# Tuning an antibody against the Rop protein

The target is a Rop family plasmid primer RNA-binding protein from Enterobacteriaceae: MTRQESAALNMAKFIRAQTLLLLERLEQMDLDEAAGCCEHLHYQAEALYAMLNAQIGEENACKSVNGCAIQCAAVRRGRGVGA

The starting binder is an antibody Fv: VH: QVQLVQSGAEVKKPGASVKVSCKASGYTFTSYGMSWVRQAPGQGLEWMGVIRKDGSTEYAQKLQGRVTMTTDTSTSTAYMELRSLRSDDTAVYYCARFRVYRINVWGQGTTVTVSS VL: DIQMTQSPSSLSASVGDRVTITCRASEDIGYYLSWYQQKPGKAPKLLIYAAEKLYTGVPSRFSGSGSGTDFTLTISSLQPEDFATYYCQQYSSGYTFGQGTKLEIK

A model of the two together, with the target as the first chain:
């Protein structure tokens, strides 16, 4: 994995993490419309990370352990349906 | 103030049904899902199922066919009905609000006792 | 479907100890794991979500780590109020809990 690829994956992870933290904060502030927008943004950040990880990190992160490569791309698994 | 208030304790005989209510207040009810979790005396937490904000449901395999989860948005109330009760259904039943990985508000619990 | 196995089932520790509780998933669940604390007669409380994110208001002595199948909850310096049962929960497929770990304080 190149330095640019590693940096992109790390940036995508960071964005994913920040949207989740922001959502918690907006919920605690009772800013429901903004929280709804942030929830949607978080699902898009998850999808972006899954896309990048499948294309870039396939050799390092999604190797078929017990044939489970699909888990690296499962953005919506175990979550409620977002808006 | 976010709050989930559940209906009172119930005593049932084997074969009967129970319907537990969970009244929500202090937040926009339609923006969150509701999860149901039970705990038998002296035992761990057992996930029963969820009803998502879009009305879709997912139930634990063990309970499939015996449980129904619904909501009434006009009263901000979630319901869990468990049918064909058995003695091993004796437990405290919790409702809990969830959104994206977080179950952060729980009801006070409803004790359901199933005995002959 | 996904089985969650906690270790140990119970432990005793002294105030000030570092305590580690583990949770193992029967298949890869990514980072889709939360930790809960439950005191007798009370509803559970969320401690950690997304494997490592500390929920607001939870003391910083609690931390979570791991991804994939192996996860750890750590209490860096045990306090008397930490006497409780701790549960992990996966939300990758379904929402199953571990069997719990009872922490007793000497």
């Amino acid at each position: 994995m190149t330095r640019q690829e590693s940096a992109a994956l790390n940036m995508a992870k960071f964005i994913r993490a920040q949207t989740l933290l922001l959502l918690e904060r907006l919920e605690q502030m009772d800013l429901d419309e903004a929280a709804g927008c942030c929830e949607h943004l978080h699902y898009q950040a998850e999808a972006l990370y899954a896309m990048l990880n499948a294309q870039i990190g396939e050799e390092n992160a999604c190797k078929s352990v017990n044939g489970c490569a699909i888990q690296c791309a499962a953005v919506r698994r175990g979550r409620g349906v977002g808006a | 103030q976010v709050q989930l208030v559940q209906s009172g304790a119930e005593v049932k005989k084997p074969g009967a049904s129970v319907k537990v209510s969970c009244k929500a207040s202090g937040y926009t009810f339609t923006s969150y899902g509701m999860s149901w979790v039970r705990q038998a005396p002296g035992q761990g937490l057992e996930w029963m199922g969820v009803i998502r904000k879009d009305g879709s449901t997912e139930y634990a395999q063990k309970l499939q066919g015996r449980v129904t989860m619904t909501t009434d948005t006009s009263t901000s109330t979630a319901y869990m009905e468990l049918r064909s009760l058995r003695s091993d259904d004796t437990a405290v039943y919790y409702c809990a609000r969830f959104r994206v990985y977080r179950i952060n508000v729980w009801g006070q619990g409803t004790t359901v006792t199933v005995s002959s | 479907d996904i089985q969650m196995t906690q270790s140990p089932s119970s432990l005793s520790a002294s105030v000030g100890d570092r305590v580690t509780i583990t949770c193992r998933a029967s298949e890869d669940i990514g980072y889709y794991l939360s930790w809960y604390q439950q005191k007798p007669g009370k509803a559970p409380k969320l401690l950690i979500y997304a494997a490592e994110k500390l929920y607001t208001g939870v003391p910083s002595r609690f931390s979570g780590s791991g991804s994939g199948t192996d996860f750890t909850l750590t209490i860096s310096s045990l306090q008397p109020e930490d006497f409780a049962t701790y549960y992990c929960q996966q939300y990758s497929s379904g929402y199953t809990f571990g069997q719990g770990t009872k922490l007793e304080i000497k």

The site is mostly helical and strongly acidic. Target E24, E27, D32, E39 and E46 offer carboxylates, while L20, L21, L23, H42 and Y43 offer surfaces for packing. The antibody meets them with heavy-chain R99, V100, Y101 and R102 of CDR-H3, supported by neighbouring loops.

Numbering runs sequentially along each chain, and each trial modifies the incumbent, the best design so far. All structures and outcomes here are computed predictions, untested by experiment.

## 1. What does light-chain Y31->F/Y55->R do?

Prediction: The pair is expected to reduce affinity and is dropped.

In the incumbent, light-chain Y31 (CDR-L1) rests against target R16 and hydrogen-bonds to E46, while light-chain Y55 (CDR-L2) lies against target E24. Phenylalanine lacks tyrosine's hydroxyl, so losing the bond is a plausible cost. However, the variant cannot be placed reliably, and neither change is isolated.

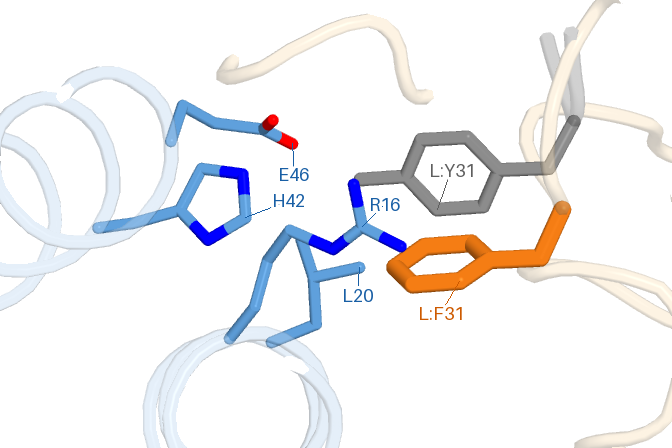
Light-chain Y31->F (old side chain gray, new orange) with target R16, L20, H42 and E46 (blue). Only one of the repeated predictions is pictured each time, with dashes for its possible hydrogen bonds; only those that persist from model to model count as bonds in the text.

## 2. What about heavy-chain F98->G/light-chain G94->R?

Prediction: The modelled interface deteriorates, and the incumbent stays.

Neither original residue, in CDR-H3 and CDR-L3 respectively, touches the target consistently, and the variant's placement is uncertain. Contacts offer no explanation, though adding one glycine and removing another could alter loop shape.

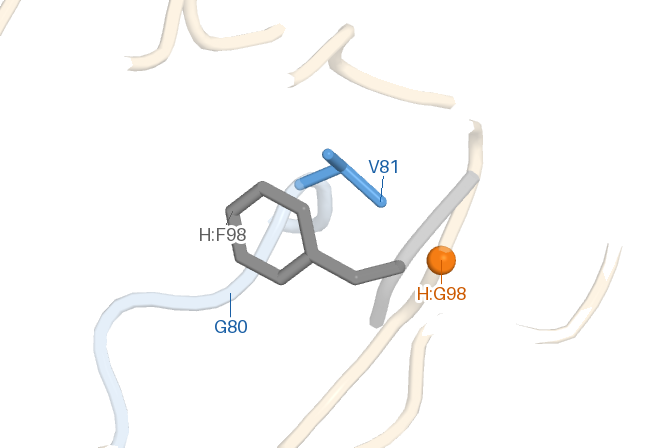
Heavy-chain F98->G with target G80 and V81.

## 3. How does light-chain L54->I fare?

Prediction: Expected affinity stays about the same, so leucine remains.

This CDR-L2 leucine only grazes target E24, and isoleucine makes no lasting contact. Elsewhere, new backbone hydrogen bonds to target N66 may be offset by light-chain D28 approaching the similarly charged target E59.

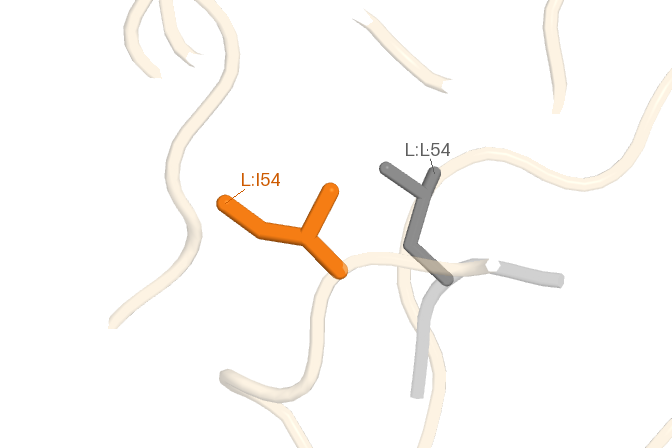
Light-chain L54->I, with no target residue near enough to draw.

## 4. What happens with light-chain Y32->K?

Prediction: The change is predicted to improve binding and is carried forward.

The CDR-L1 tyrosine merely brushes target E46, V75 and R79. Lysine forms a salt bridge with target E46, and trading a glancing contact for a charge pair probably explains the gain. The binder also shifts: heavy-chain R99 and R102 settle against target L23, while target D32 loses its bonds to heavy-chain S31 and R99 and gains one to the heavy-chain T28 backbone.

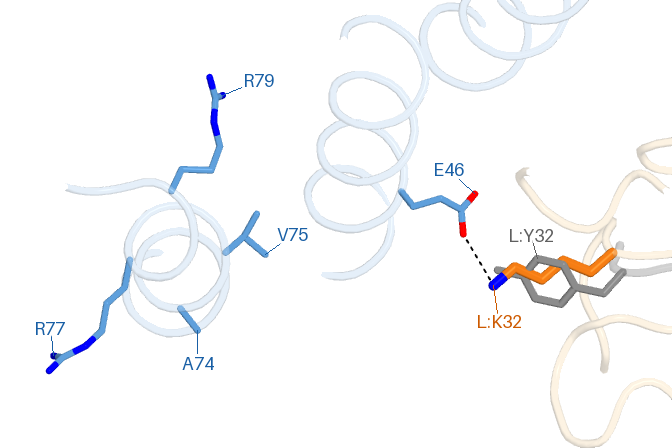
Light-chain Y32->K with target E46, V75, R77 and R79.

## 5. What does heavy-chain R99->F/light-chain Y31->W do?

Prediction: Modelled affinity decreases sharply, and both changes are discarded.

Heavy-chain R99 bridges target E27 and E39 while lying against L23 and A35. Phenylalanine cannot pair with those acids, and tryptophan lacks the hydroxyl that light-chain Y31 can offer target E46. Either loss could matter, but the variant has no dependable placement to inspect.

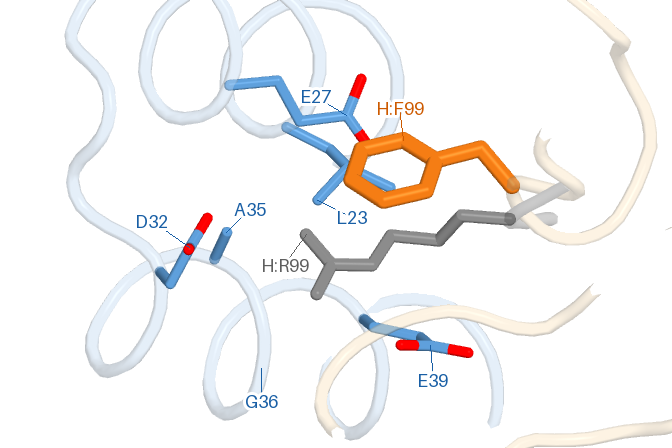
Heavy-chain R99->F, overlaid on the earlier pose, with target L23, E27, A35 and E39.

## 6. How does light-chain K53->L/S92->Y fare?

Prediction: The modelled interface improves greatly, giving a new incumbent.

Light-chain K53 (CDR-L2) contacts only target L21, whereas leucine nestles against A17, L20 and L21, a natural match for this nonpolar patch. In CDR-L3, serine has no stable contact and tyrosine just skims target R79. The pose shifts too, adding hydrogen bonds from heavy-chain S31 and Y32 while shedding others. The leucine offers the clearest rationale, but credit belongs to the pair.

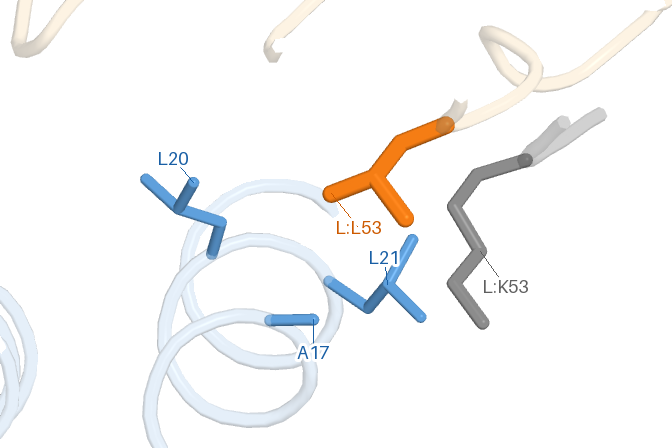
Light-chain K53->L with target A17, L20 and L21.

## 7. What about heavy-chain I103->L?

Prediction: Expected affinity is essentially unchanged, so isoleucine stays.

Neither isomer engages the target steadily from this CDR-H3 position. Contacts gained elsewhere, including light-chain Y49 against target L20, bring no clear benefit.

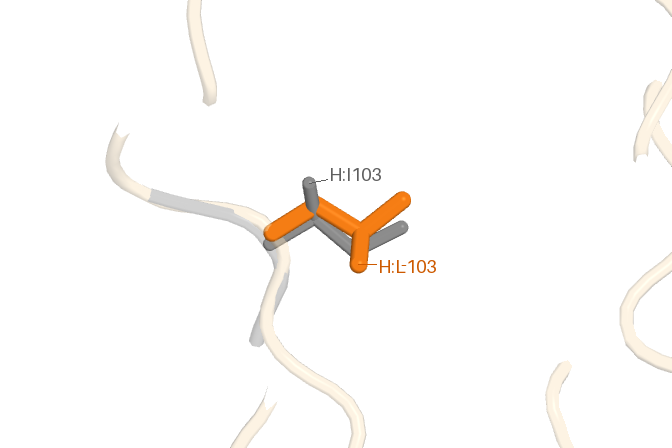
Heavy-chain I103->L, with no target residue within drawing range.

## 8. What happens with heavy-chain I103->L/light-chain Y55->R?

Prediction: The modelled interface holds level, and neither change is kept.

The leucine again finds no steady partner. Arginine might seem suited to target E24, but it only grazes the residue that tyrosine rests against. Nearby opposite charges do not guarantee a salt bridge.

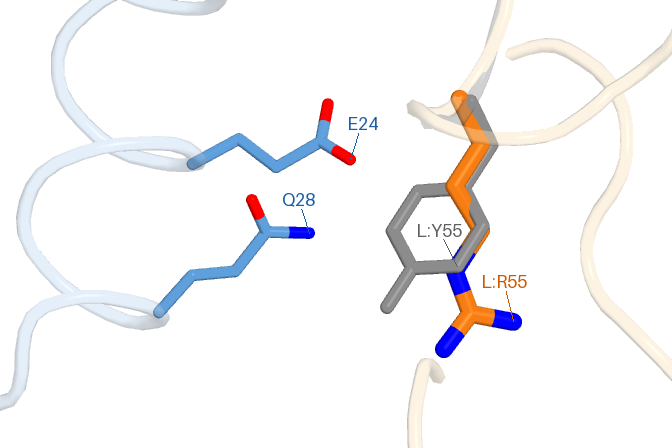
Light-chain Y55->R with target E24 and Q28.

## 9. What does light-chain Y55->N do?

Prediction: Little effect on affinity is expected, and the incumbent stands.

The smaller asparagine gives up most of the packing against target E24, while heavy-chain R99 regains its salt bridge to target D32. The ring appears dispensable in this design.

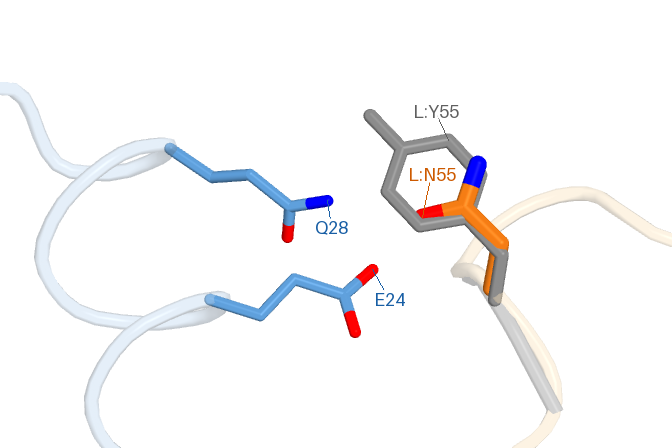
Light-chain Y55->N with target E24 and Q28.

## 10. How does light-chain Y92->R/Y95->L fare?

Prediction: Computed affinity hardly moves, so both tyrosines stay.

These CDR-L3 positions face the target's glycine-rich tail. Arginine exchanges a faint contact with target R79 for faint ones with G78, G80 and V81, and leucine preserves the packing against target V81. Little appears to be gained or lost.

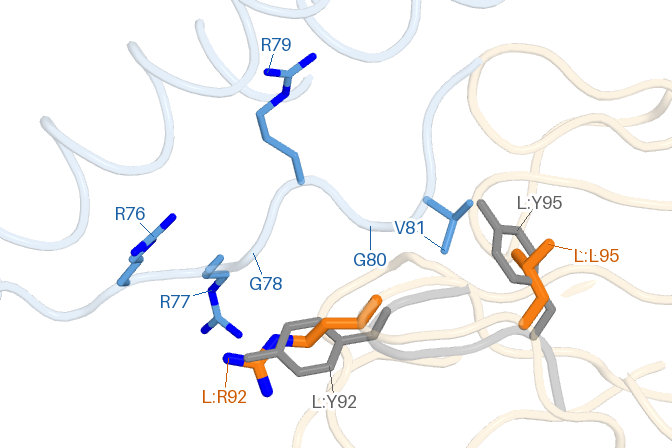
Light-chain Y92->R/Y95->L with target R76 through V81.

## 11. What about light-chain Y55->R/Y91->L?

Prediction: The pair is expected to enhance affinity and joins the incumbent.

Arginine again only skims target E24, and leucine in CDR-L3 loses tyrosine's slight contact with target V81, so local contacts do not explain the gain. It may come from a shift in pose, in which heavy-chain Y101 meets target Y43. Trial 8 suggests that arginine is insufficient by itself, but the leucine is never tested alone.

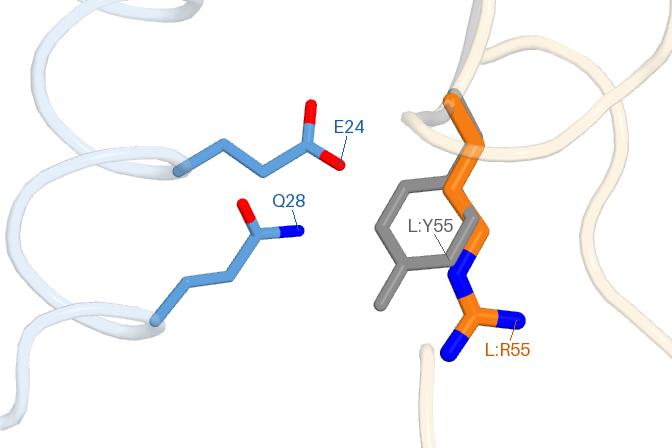
Light-chain Y55->R with target E24 and Q28.

## 12. What does heavy-chain R52->Y/light-chain G30->S do?

Prediction: Modelled affinity remains comparable, and the pair is set aside.

Neither arginine nor tyrosine holds a target contact from this CDR-H2 position, and the new CDR-L1 serine only just reaches target R16.

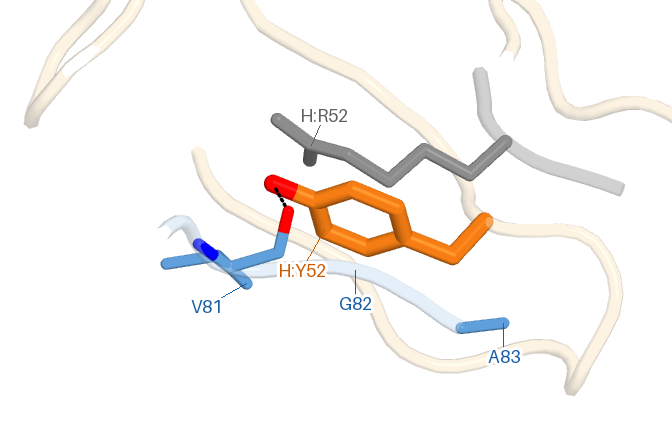
Heavy-chain R52->Y with target V81, G82 and A83.

## 13. What happens with heavy-chain V100->A?

Prediction: Binding is expected to stay much the same, so valine remains.

Valine sits among target L20, L23, E39, H42 and Y43. Alanine gives up that packing, but in a shifted pose its backbone hydrogen-bonds to that of target G82, and heavy-chain R52 and K53 engage target A83. These tail contacts might compensate, or valine's packing may matter less than it appears.

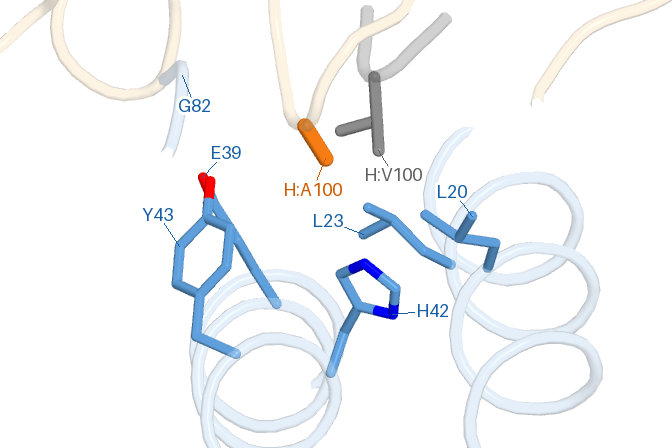
Heavy-chain V100->A with target L20, L23, E39, H42, Y43 and G82.

## 14. How does heavy-chain R52->Y fare alone?

Prediction: The modelled interface is about as good as before, and arginine stays.

As in trial 12, neither side chain has a consistent target partner, which probably explains the indifference.

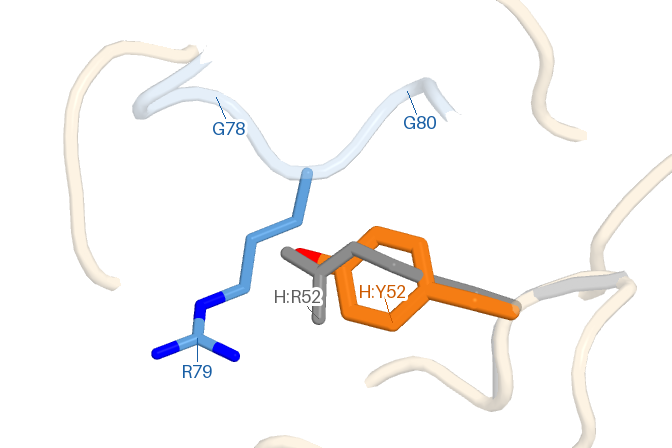
Heavy-chain R52->Y, with the old binder overlaid on the new pose, beside target G78, R79 and G80.

## 15. What about heavy-chain R52->Y/V100->A?

Prediction: Expected affinity holds steady, and so does the incumbent.

Tyrosine remains unengaged, while alanine only brushes target L20, L23, E39 and Y43. This time no tail contacts are gained, suggesting that valine's bulk is not essential despite its central position.

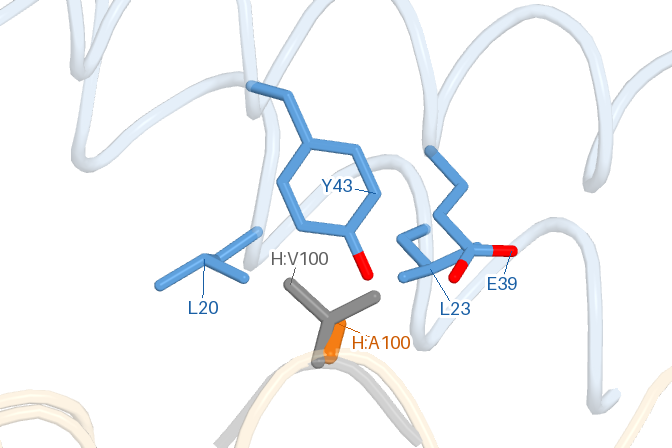
Heavy-chain V100->A, with the old binder overlaid on the new pose, beside target L20, L23, E39 and Y43.

## 16. What does light-chain Y31->G/T56->P do?

Prediction: The pair is predicted to impair binding severely and is dropped.

Glycine loses the tyrosine's packing against target R16 and E46 and its hydrogen bonds to H42 and E46. In CDR-L2, threonine contacts target Q28 and bonds to E24 through both side chain and backbone. Proline, lacking a hydroxyl and a backbone NH, merely rests against target E24.

A new salt bridge from light-chain R55 to target E24 does not rescue the design. The lost hydrogen bonds are a likely cause, though each change's share is unknown.

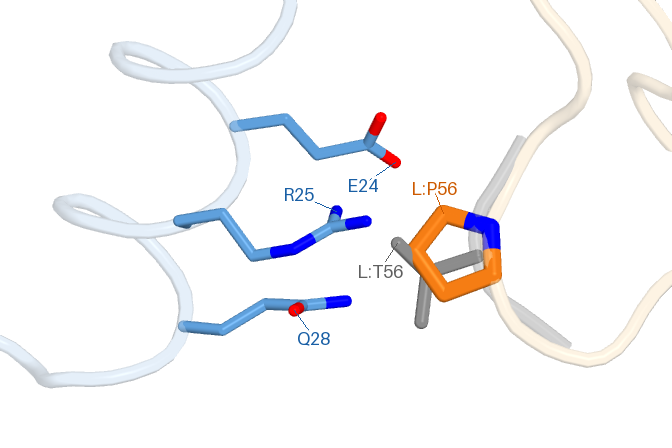
Light-chain T56->P, with the old binder overlaid on the new pose, beside target E24, R25 and Q28.

## 17. What happens with heavy-chain R99->K?

Prediction: Computed affinity decreases, so arginine is retained.

Lysine keeps the salt bridge to target E39 and the packing against L23, but loses the bridge to E27 and the contact with A35. Heavy-chain V100 also loses touch with target Y43. Charge alone seems insufficient: arginine's broad guanidinium group probably spans the two acids better than lysine's single amine.

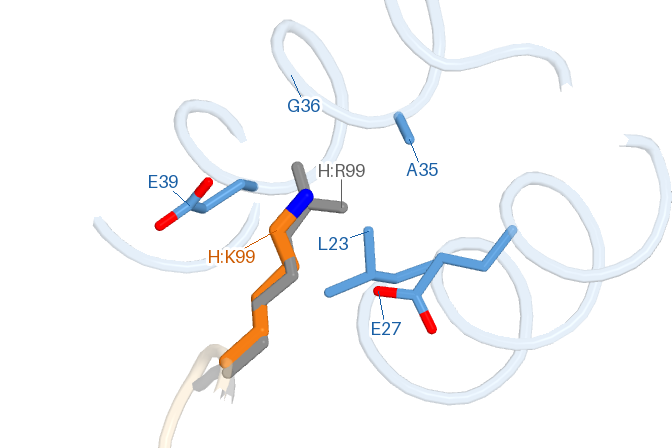
Heavy-chain R99->K with target L23, E27, A35 and E39.

## The overall best design

The design from trial 11 carries light-chain Y32->K/K53->L/Y55->R/Y91->L/S92->Y. Its interface is modelled with confidence, and its predicted binding is far better than the starting antibody's.

Its sequence is: VH: QVQLVQSGAEVKKPGASVKVSCKASGYTFTSYGMSWVRQAPGQGLEWMGVIRKDGSTEYAQKLQGRVTMTTDTSTSTAYMELRSLRSDDTAVYYCARFRVYRINVWGQGTTVTVSS VL: DIQMTQSPSSLSASVGDRVTITCRASEDIGYKLSWYQQKPGKAPKLLIYAAELLRTGVPSRFSGSGSGTDFTLTISSLQPEDFATYYCQQLYSGYTFGQGTKLEIK

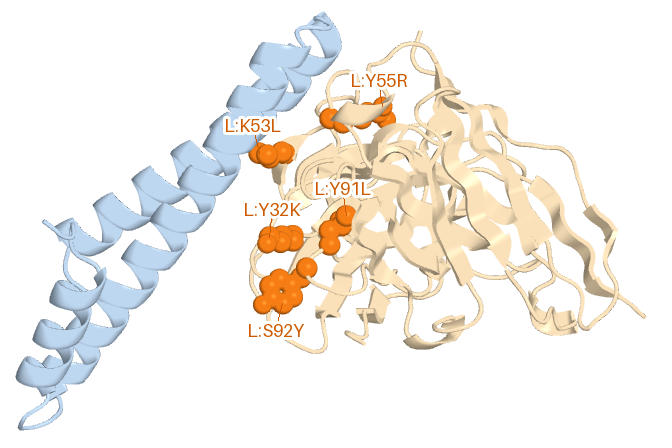
The final complex, with the target pale blue, the binder pale orange and the changed side chains as orange spheres.

## What this target wants

The predictions favor positive side chains that actually reach the target's acids: heavy-chain R99 between target E27 and E39, heavy-chain R102 at target E27, heavy-chain K53 at target E39, and light-chain K32 at target E46.

Around these, they favor hydrogen-bond donors, with light-chain Y31 and heavy-chain Y101 serving target E46, and light-chain Y49 and T56 serving target E24. A nonpolar residue at light-chain 53 appears to suit target A17, L20 and L21, though that evidence comes from a paired change. Heavy-chain 52, 100 and 103 tolerate the substitutions tried.

The predictions argue against replacing heavy-chain R99, even with lysine. They also suggest caution at light-chain Y31, T56 and G94 and heavy-chain F98, although the setbacks there all involve paired changes.